# A minibinder against a bacterial HEAT repeat protein

The target is a HEAT repeat domain-containing protein from bacteria.

Target sequence: MKFKNAFAPTEDELREWAKDPDAEYPDEMSQDWDLILADFDMAPTLITLACEESPNRKFFISCLYILAGDCVRVGVRKAAIEKVENLFKLVPKDAPKDLQLWIKRSQILFEQPSSYEYQGWGYGDLAYNSDT

Starting binder sequence: GLSKKERRKIMKEIKKDVKKRYSLALKMNLKTDEEIDYEIRMAVAKAMKAFHIALEEVLPKIFKEDKEELEEFLEKEMEEFLRKVLS

Here is the predicted structure of the unmutated complex.
Amino acid sequence: MKFKNAFAPTEDELREWAKDPDAEYPDEMSQDWDLILADFDMAPTLITLACEESPNRKFFISCLYILAGDCVRVGVRKAAIEKVENLFKLVPKDAPKDLQLWIKRSQILFEQPSSYEYQGWGYGDLAYNSDT
Amino acid sequence: GLSKKERRKIMKEIKKDVKKRYSLALKMNLKTDEEIDYEIRMAVAKAMKAFHIALEEVLPKIFKEDKEELEEFLEKEMEEFLRKVLS
């Protein structure tokens, strides 16, 4: 599918993309689309789509891990932490367990920033290894 | 006038953000080669997002005929900045 602006896709565009199990990143994005979408402007959309069933829903959770990790990766950014903590309020009480785990892990990270590691947080791989 | 001034302001903010992120990574002194690569990719990703949002939201509405020229100018400026920072 074609995005009007793959650097700031709409929720409807991302929902359509999420439903295609063979979907690929937009051509202009190569490997870094998750890094681009891991932003506060996208975060409500990422949470919404993480709550919907789709083949690609874990991608949205991986962006949320990247976003939370960015709060502490190169120094503890208290204002950014507060913004992520406000995003937790958007997560429904009955949200999928892997999204609830993102909240719990992020809270632990913010209490212990030295527990940051690039593979799980920076690349968002914790989203794909979320067995509870 | 206005478009040229706005284009330079947008590029200045992108350069500032990329330089800040790269400098912080070096100060942390954390860095395996893979971690350095990640910091550069993250800085570039955020800069490219800001660049394309500015082009998609501003230029088509105000400066249609200048869009391709601004894209080329900003891409050259971004490439030159990254070359200096990474060399």
């Amino acid at each position: 599918m074609k995005f009007k602006n793959a650097f700031a896709p709409t929720e409807d565009e991302l929902r359509e993309w999420a439903k295609d199990p063979d979907a690929e990143y937009p051509d202009e994005m190569s490997q870094d689309w998750d890094l681009i979408l891991a932003d506060f402007d996208m975060a409500p959309t990422l949470i919404t789509l993480a709550c919907e069933e789709s083949p690609n829903r874990k991608f949205f959770i991986s962006c949320l891990y990247i976003l939370a990790g960015d709060c502490v990766r190169v120094g503890v950014r208290k204002a950014a932490i507060e913004k992520v903590e406000n995003l937790f309020k958007l997560v429904p009480k009955d949200a999928p367990k892997d999204l609830q785990l993102w909240i719990k892990r992020s809270q632990i990270l913010f209490e212990q920033p030295s527990s940051y590691e690039y593979q799980g947080w920076g690349y968002g791989d914790l989203a794909y290894n979320s067995d509870t | 006038g206005l478009s040229k001034k706005e284009r330079r302001k947008i590029m200045k903010e992108i350069k500032k953000d990329v330089k800040k992120r790269y400098s912080l990574a070096l100060k942390m002194n954390l860095k395996t080669d893979e971690e350095i690569d990640y910091e550069i990719r993250m800085a570039v990703a955020k800069a490219m997002k800001a660049f394309h949002i500015a082009l998609e939201e501003v230029l088509p509405k105000i400066f249609k005929e200048d869009k391709e020229e601004l894209e080329e100018f900003l891409e050259k400026e971004m490439e030159e900045f990254l070359r200096k920072v990474l060399s």

All structures and effects on binding described here are computed predictions, not laboratory measurements.

## The binder's second helix and the loop before it

Introduced into the binder, Lys49Phe lowers the predicted affinity. Lys49, on the second helix, forms salt bridges with target Asp39 and Asp41, hydrogen-bonds to the backbone of target Ile36, and rests against that residue and target Phe7. Phenylalanine supplies neither charge nor a hydrogen-bond donor, which may be why the variant cannot be placed reliably on the target.

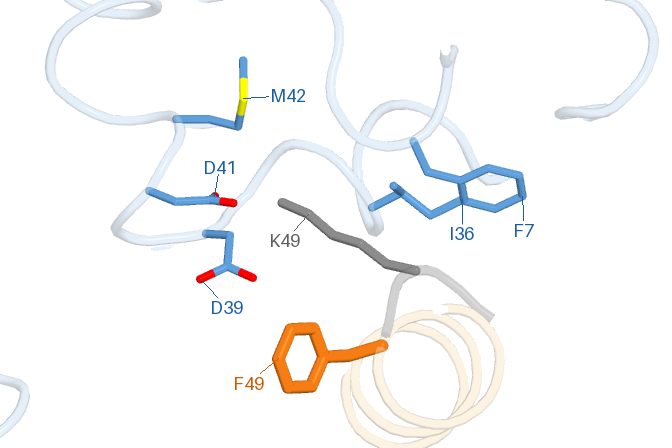
Lys49Phe is overlaid on the earlier pose, with the old side chain gray, the new one orange, and target residues including Phe7, Ile36, Asp39 and Asp41 blue. These views use one predicted model apiece and draw its polar contacts as dashes; some don't hold up in repeat predictions, and the text doesn't count them.

Relative to the running best, still the starting design, Glu39Lys is predicted to bind far worse. Binder Glu39 forms a salt bridge with target Arg73 and a hydrogen bond with target Tyr118. Lysine would set a positive charge against the arginine, and no dependable complex emerges.

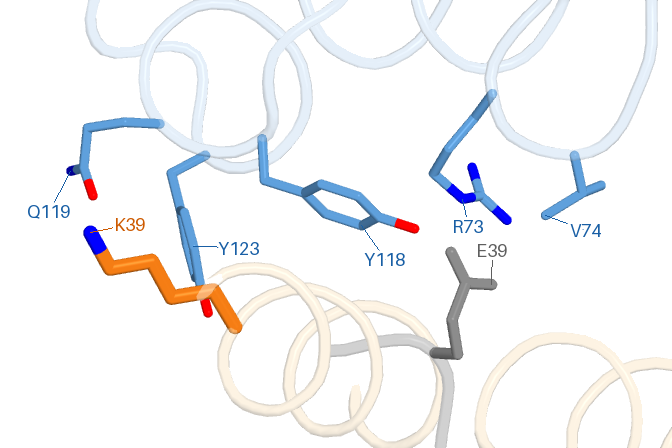
Glu39Lys is overlaid on the earlier pose beside target Arg73 and Tyr118.

With Tyr38Thr present, the binder's hold is expected to loosen greatly. Binder Tyr38 nestles among target Leu35, Arg73, Tyr118, Gly122 and Tyr123, and hydrogen-bonds to the Gly122 backbone. Threonine is probably too short to fill this space, and the binding arrangement becomes uncertain.

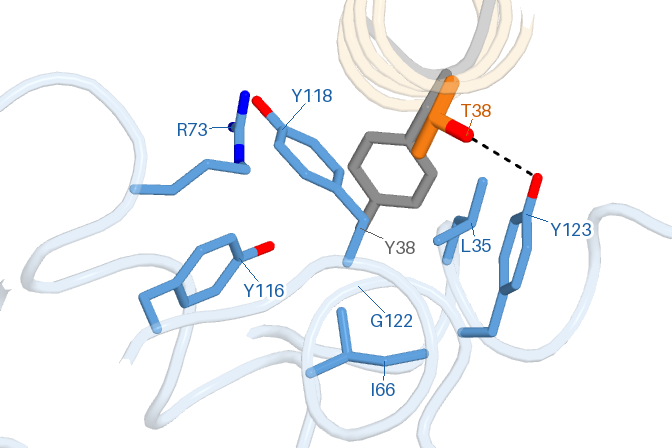
Tyr38Thr is shown among target Leu35, Arg73, Tyr118, Gly122 and Tyr123.

Modelled binding after Met28Trp is about the same, and the replacement is not kept. Met28, in the binder loop before the second helix, touches target Val74, whereas tryptophan finds no lasting partner. That peripheral contact apparently contributes little.

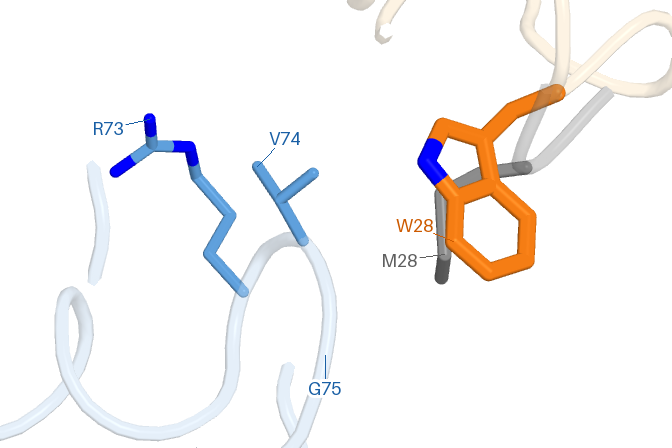
Met28Trp is shown near target Arg73, Val74 and Gly75.

The next trial concerns Lys46Met: predicted binding worsens. On the binder's second helix, Lys46 hydrogen-bonds to the backbone of target Leu35 and Ala38. Methionine lacks the amino group for this and makes no consistent contact, a likely cause of the decline. Binder Lys49 also slips off target Phe7, and binder Ile53 off target Ala8. Binder Arg21 gains a salt bridge to target Asp70 but approaches the like-charged target Arg77.

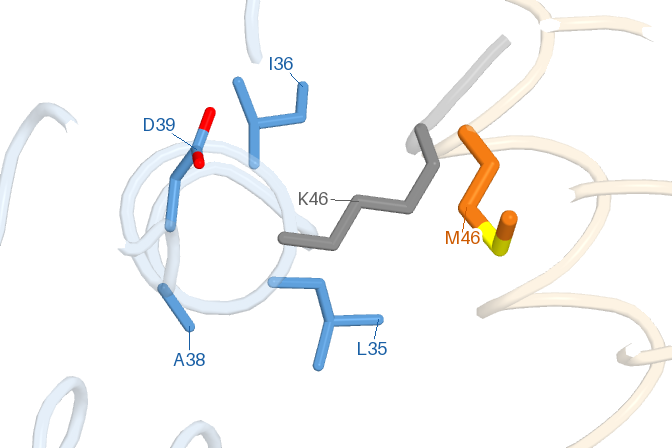
Lys46Met is shown with target Leu35, Ile36, Ala38 and Asp39.

## Around target Tyr118 and Asp32

The prediction for Glu35Leu suggests poorer binding. Glu35, early in the binder's second helix, lies against target Tyr118. Leucine might seem a natural partner for an aromatic ring, yet the variant has no trustworthy placement, so hydrophobicity alone appears insufficient.

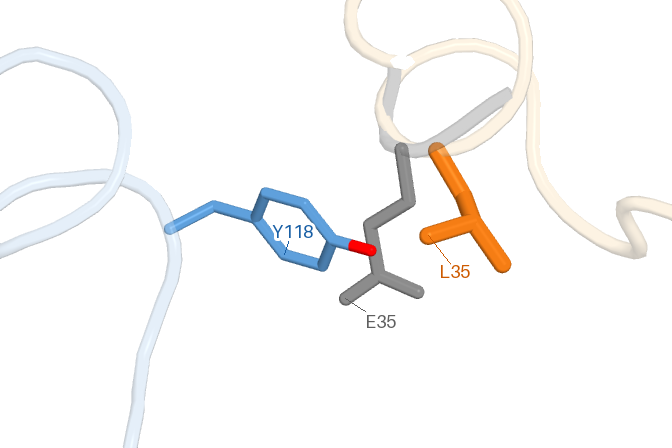
Glu35Leu is shown beside target Tyr118.

Introduced at the same position, Glu35Trp sharply reduces the computed affinity. The glutamate's contact with target Tyr118 gives way to an ill-defined complex. The large, rigid indole may be hard to accommodate here.

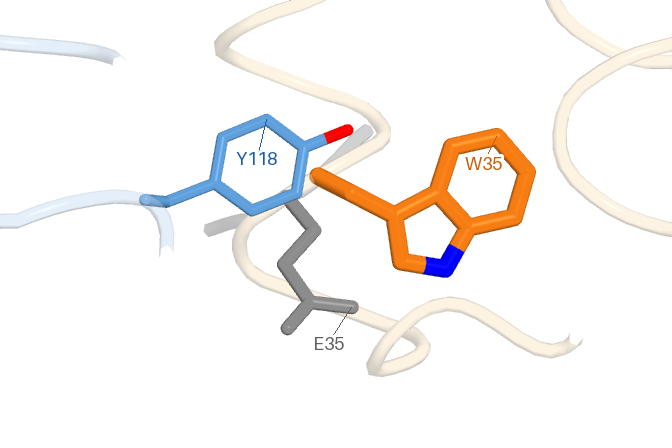
Glu35Trp is shown beside target Tyr118.

Compared with the running best, Tyr38Leu is expected to bind far worse. Leucine lacks both the ring that meets target Tyr118 and its neighbours and the hydroxyl that can reach target Gly122, and the binder's position becomes doubtful. Together with the threonine trial, this suggests that the site needs tyrosine's reach, though neither trial separates ring from hydroxyl.

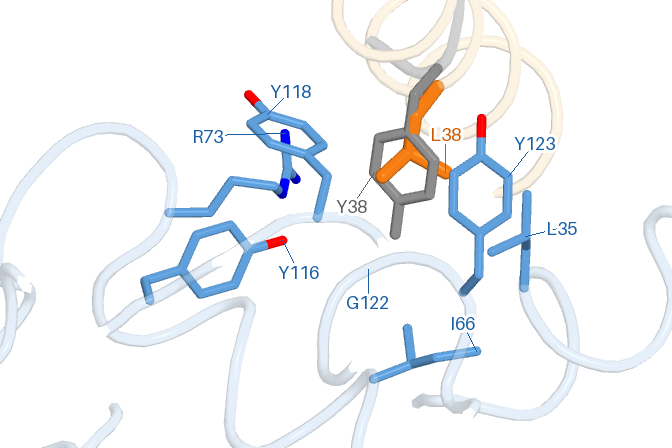
Tyr38Leu is shown among target Leu35, Arg73, Tyr118, Gly122 and Tyr123.

Once Arg41Tyr is present, the modelled hold on the target loosens. Binder Arg41 forms a salt bridge with target Asp32, while the tyrosine variant settles into no reliable arrangement. A neutral ring is presumably a poor substitute opposite a carboxylate.

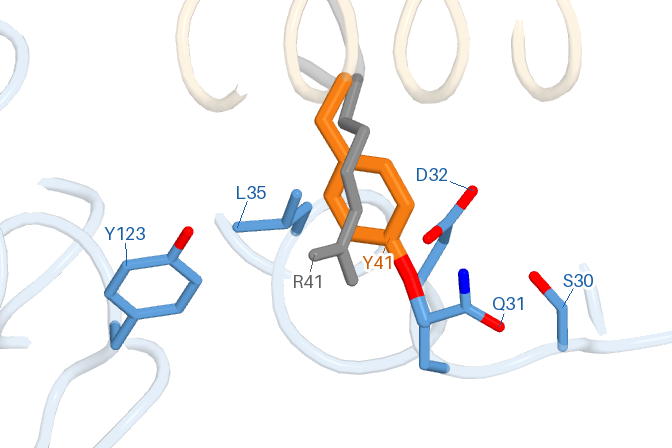
Arg41Tyr is shown with target Gln31, Asp32 and Leu35.

Predicted binding after Glu35Met is much stronger, and this variant becomes the running best. Methionine lies against target Tyr118 as glutamate does, and binder Glu34 now touches that tyrosine too. Since leucine and tryptophan both fare worse than glutamate, shape probably matters: a flexible, unbranched chain may fit best, with methionine adding a nonpolar surface suited to the ring.

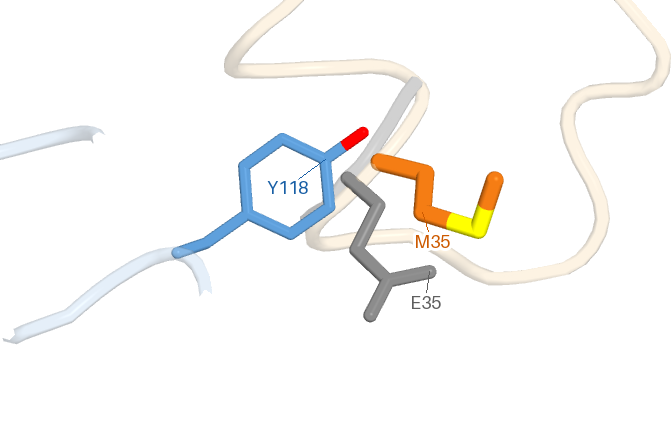
Glu35Met is shown beside target Tyr118.

## The binder's loops and the target's N-terminal segment

With Met35 carried forward, the next replacement is Asn29Asp: computed binding worsens. Neither residue at this binder loop position steadily touches the target. Binder Lys46 gains a salt bridge with target Asp39, so the contacts do not explain the decline.

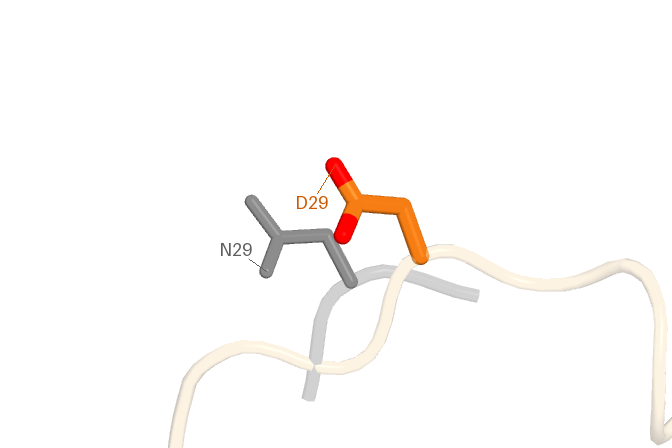
Asn29Asp is shown with no target residue close enough to draw.

Modelling Met48Ile suggests much poorer binding. Met48, on the binder's second helix, leans against target Phe7, but with isoleucine the complex is no longer well defined. A shorter side chain that branches near the backbone may reach the ring less easily and suit the helix less well.

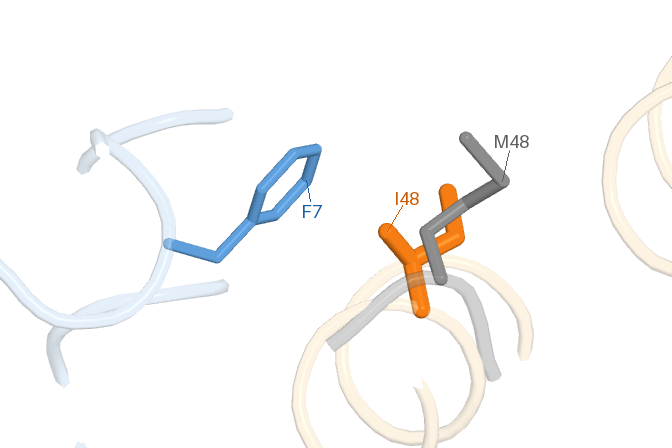
Met48Ile is shown beside target Phe7.

Introduced into the loop after the binder's second helix, Leu59Pro improves the predicted affinity and joins Met35 in the running best. Neither leucine nor proline keeps in contact with the target. Elsewhere, binder Met28 gains contact with target Arg73, binder Arg21 comes near that same positive charge, and binder Glu34 leaves target Tyr118. Proline may stiffen the loop helpfully, but these mixed changes offer no clear explanation.

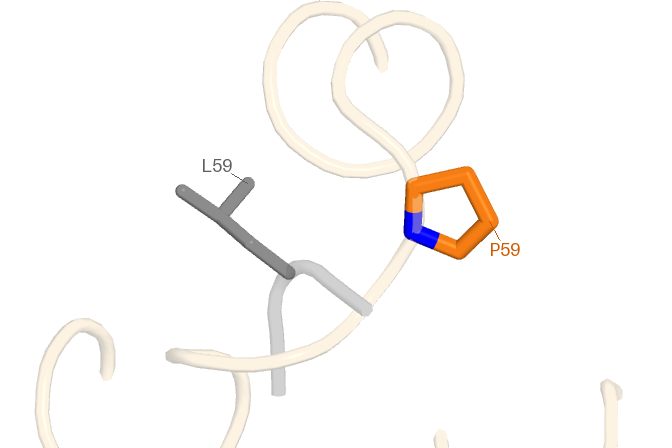
Leu59Pro is shown with the old binder overlaid on the new pose and no target residue in range.

Relative to this new running best, Glu56Asp is predicted to bind far worse. At this binder loop position, both acids touch and hydrogen-bond to target Asn5, while the distant contact between binder Met28 and target Arg73 disappears. The shorter side chain might shift the binder, but the contacts hardly account for so large a loss.

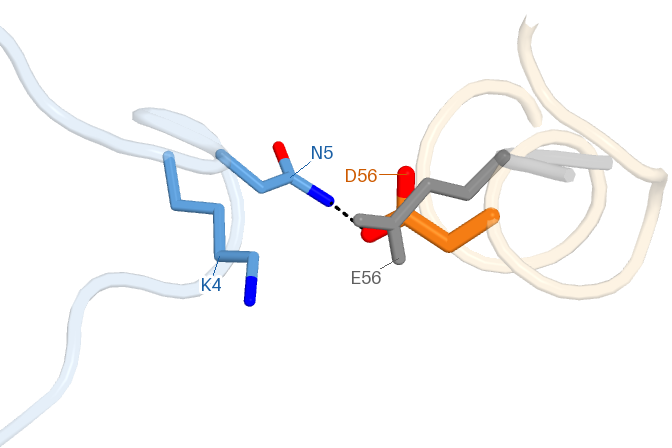
Glu56Asp is shown with target Lys4 and Asn5.

With His52Ser in place, the binder's hold is expected to stay about the same, and the running best keeps histidine. Both side chains touch target Phe7, so a ring seems unnecessary here. Binder Arg41 loses contact with target Gln31, and binder Glu56 loses its hydrogen bond to target Asn5, at little apparent cost.

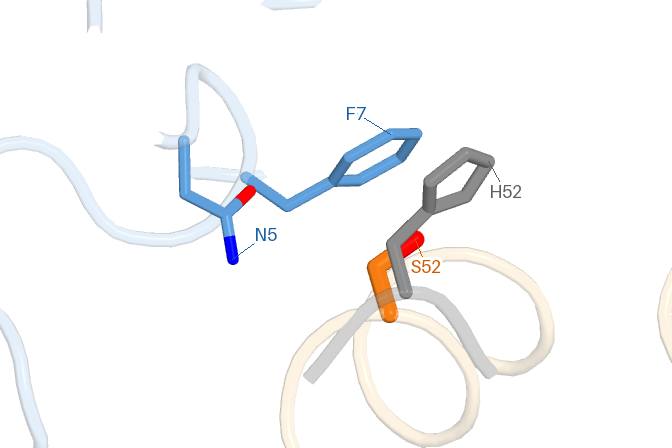
His52Ser is shown with target Asn5 and Phe7.

Computed binding after Ile53Leu is much weaker. Binder Ile53 sits against target Ala8, whereas leucine only grazes target Asn5 and Ala8. Because the two side chains are isomers, the position of the branch probably decides the fit.

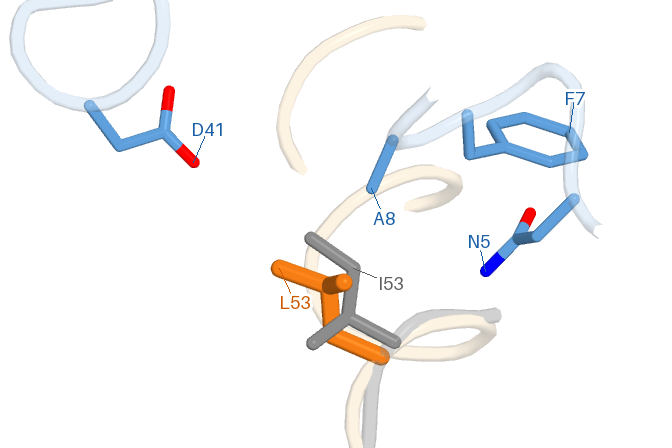
Ile53Leu is shown with target Asn5, Phe7 and Ala8.

For Glu56Asn, the predicted consequence is far worse binding. Binder Glu56 rests on target Asn5 and hydrogen-bonds to it, while asparagine scarcely reaches it. Aspartate keeps both charge and bond yet also fares badly, so glutamate's length may be what matters.

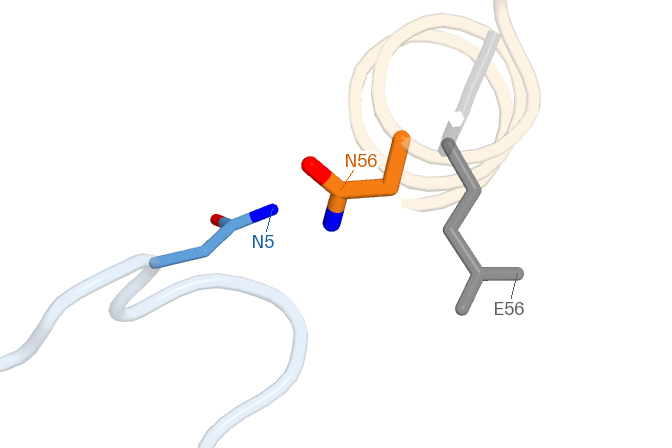
Glu56Asn is shown beside target Asn5, with the old binder overlaid on the new pose.

## Opposite target Arg73

Evaluating Glu39Leu gives much poorer predicted binding. Leucine can reproduce neither the salt bridge from binder Glu39 to target Arg73 nor the hydrogen bond to target Tyr118, and no convincing complex results. As a neutral side chain and a positive one both do badly, the carboxylate itself appears important.

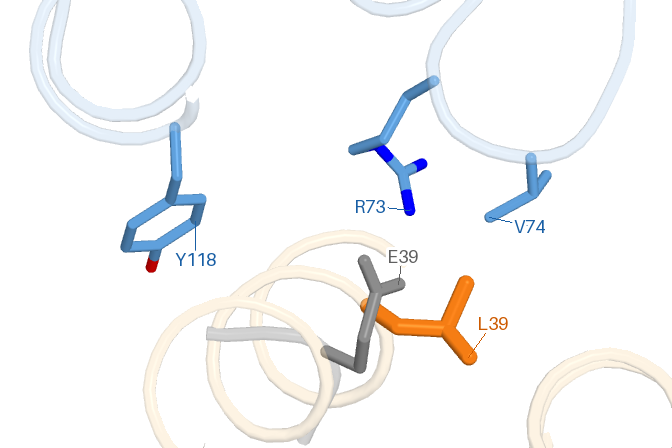
Glu39Leu is shown with target Arg73, Val74 and Tyr118.

## The interface as a whole

The best design overall is Glu35Met/Leu59Pro, which has a confidently modelled interface and is predicted to bind far better than the starting design.

Its sequence is: GLSKKERRKIMKEIKKDVKKRYSLALKMNLKTDEMIDYEIRMAVAKAMKAFHIALEEVPPKIFKEDKEELEEFLEKEMEEFLRKVLS

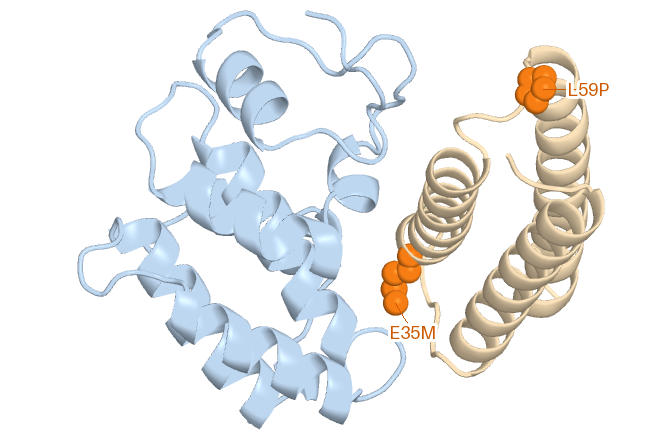
The final complex is shown with the target pale blue, the binder pale orange, and the Glu35Met/Leu59Pro side chains as orange spheres.

The predictions favor a binder whose second helix matches the target's charges and exposed backbone. That means binder Glu39 opposite target Arg73, binder Arg41 opposite target Asp32, binder Lys49 beside target Asp39 and Asp41, and binder Lys46 donating hydrogen bonds to the backbone of target Leu35 and Ala38.

They also favor particular shapes: tyrosine at binder position 38 reaching target Gly122, methionines at binder positions 35 and 48 against target Tyr118 and Phe7 respectively, and isoleucine at binder position 53 against target Ala8. In the following binder loop, glutamate is preferred at 56 and proline at 59, while binder positions 28 and 52 each tolerate the one replacement tried.

The changes to avoid in the binder, by these predictions, are hydrophobic replacements at 39, 41, 46 and 49, charge reversal at 39, shorter side chains at 38 and 56, and aspartate at 29. Nor should hydrophobic residues be treated as interchangeable, since branching or bulk appears to decide the fit at 35, 48 and 53.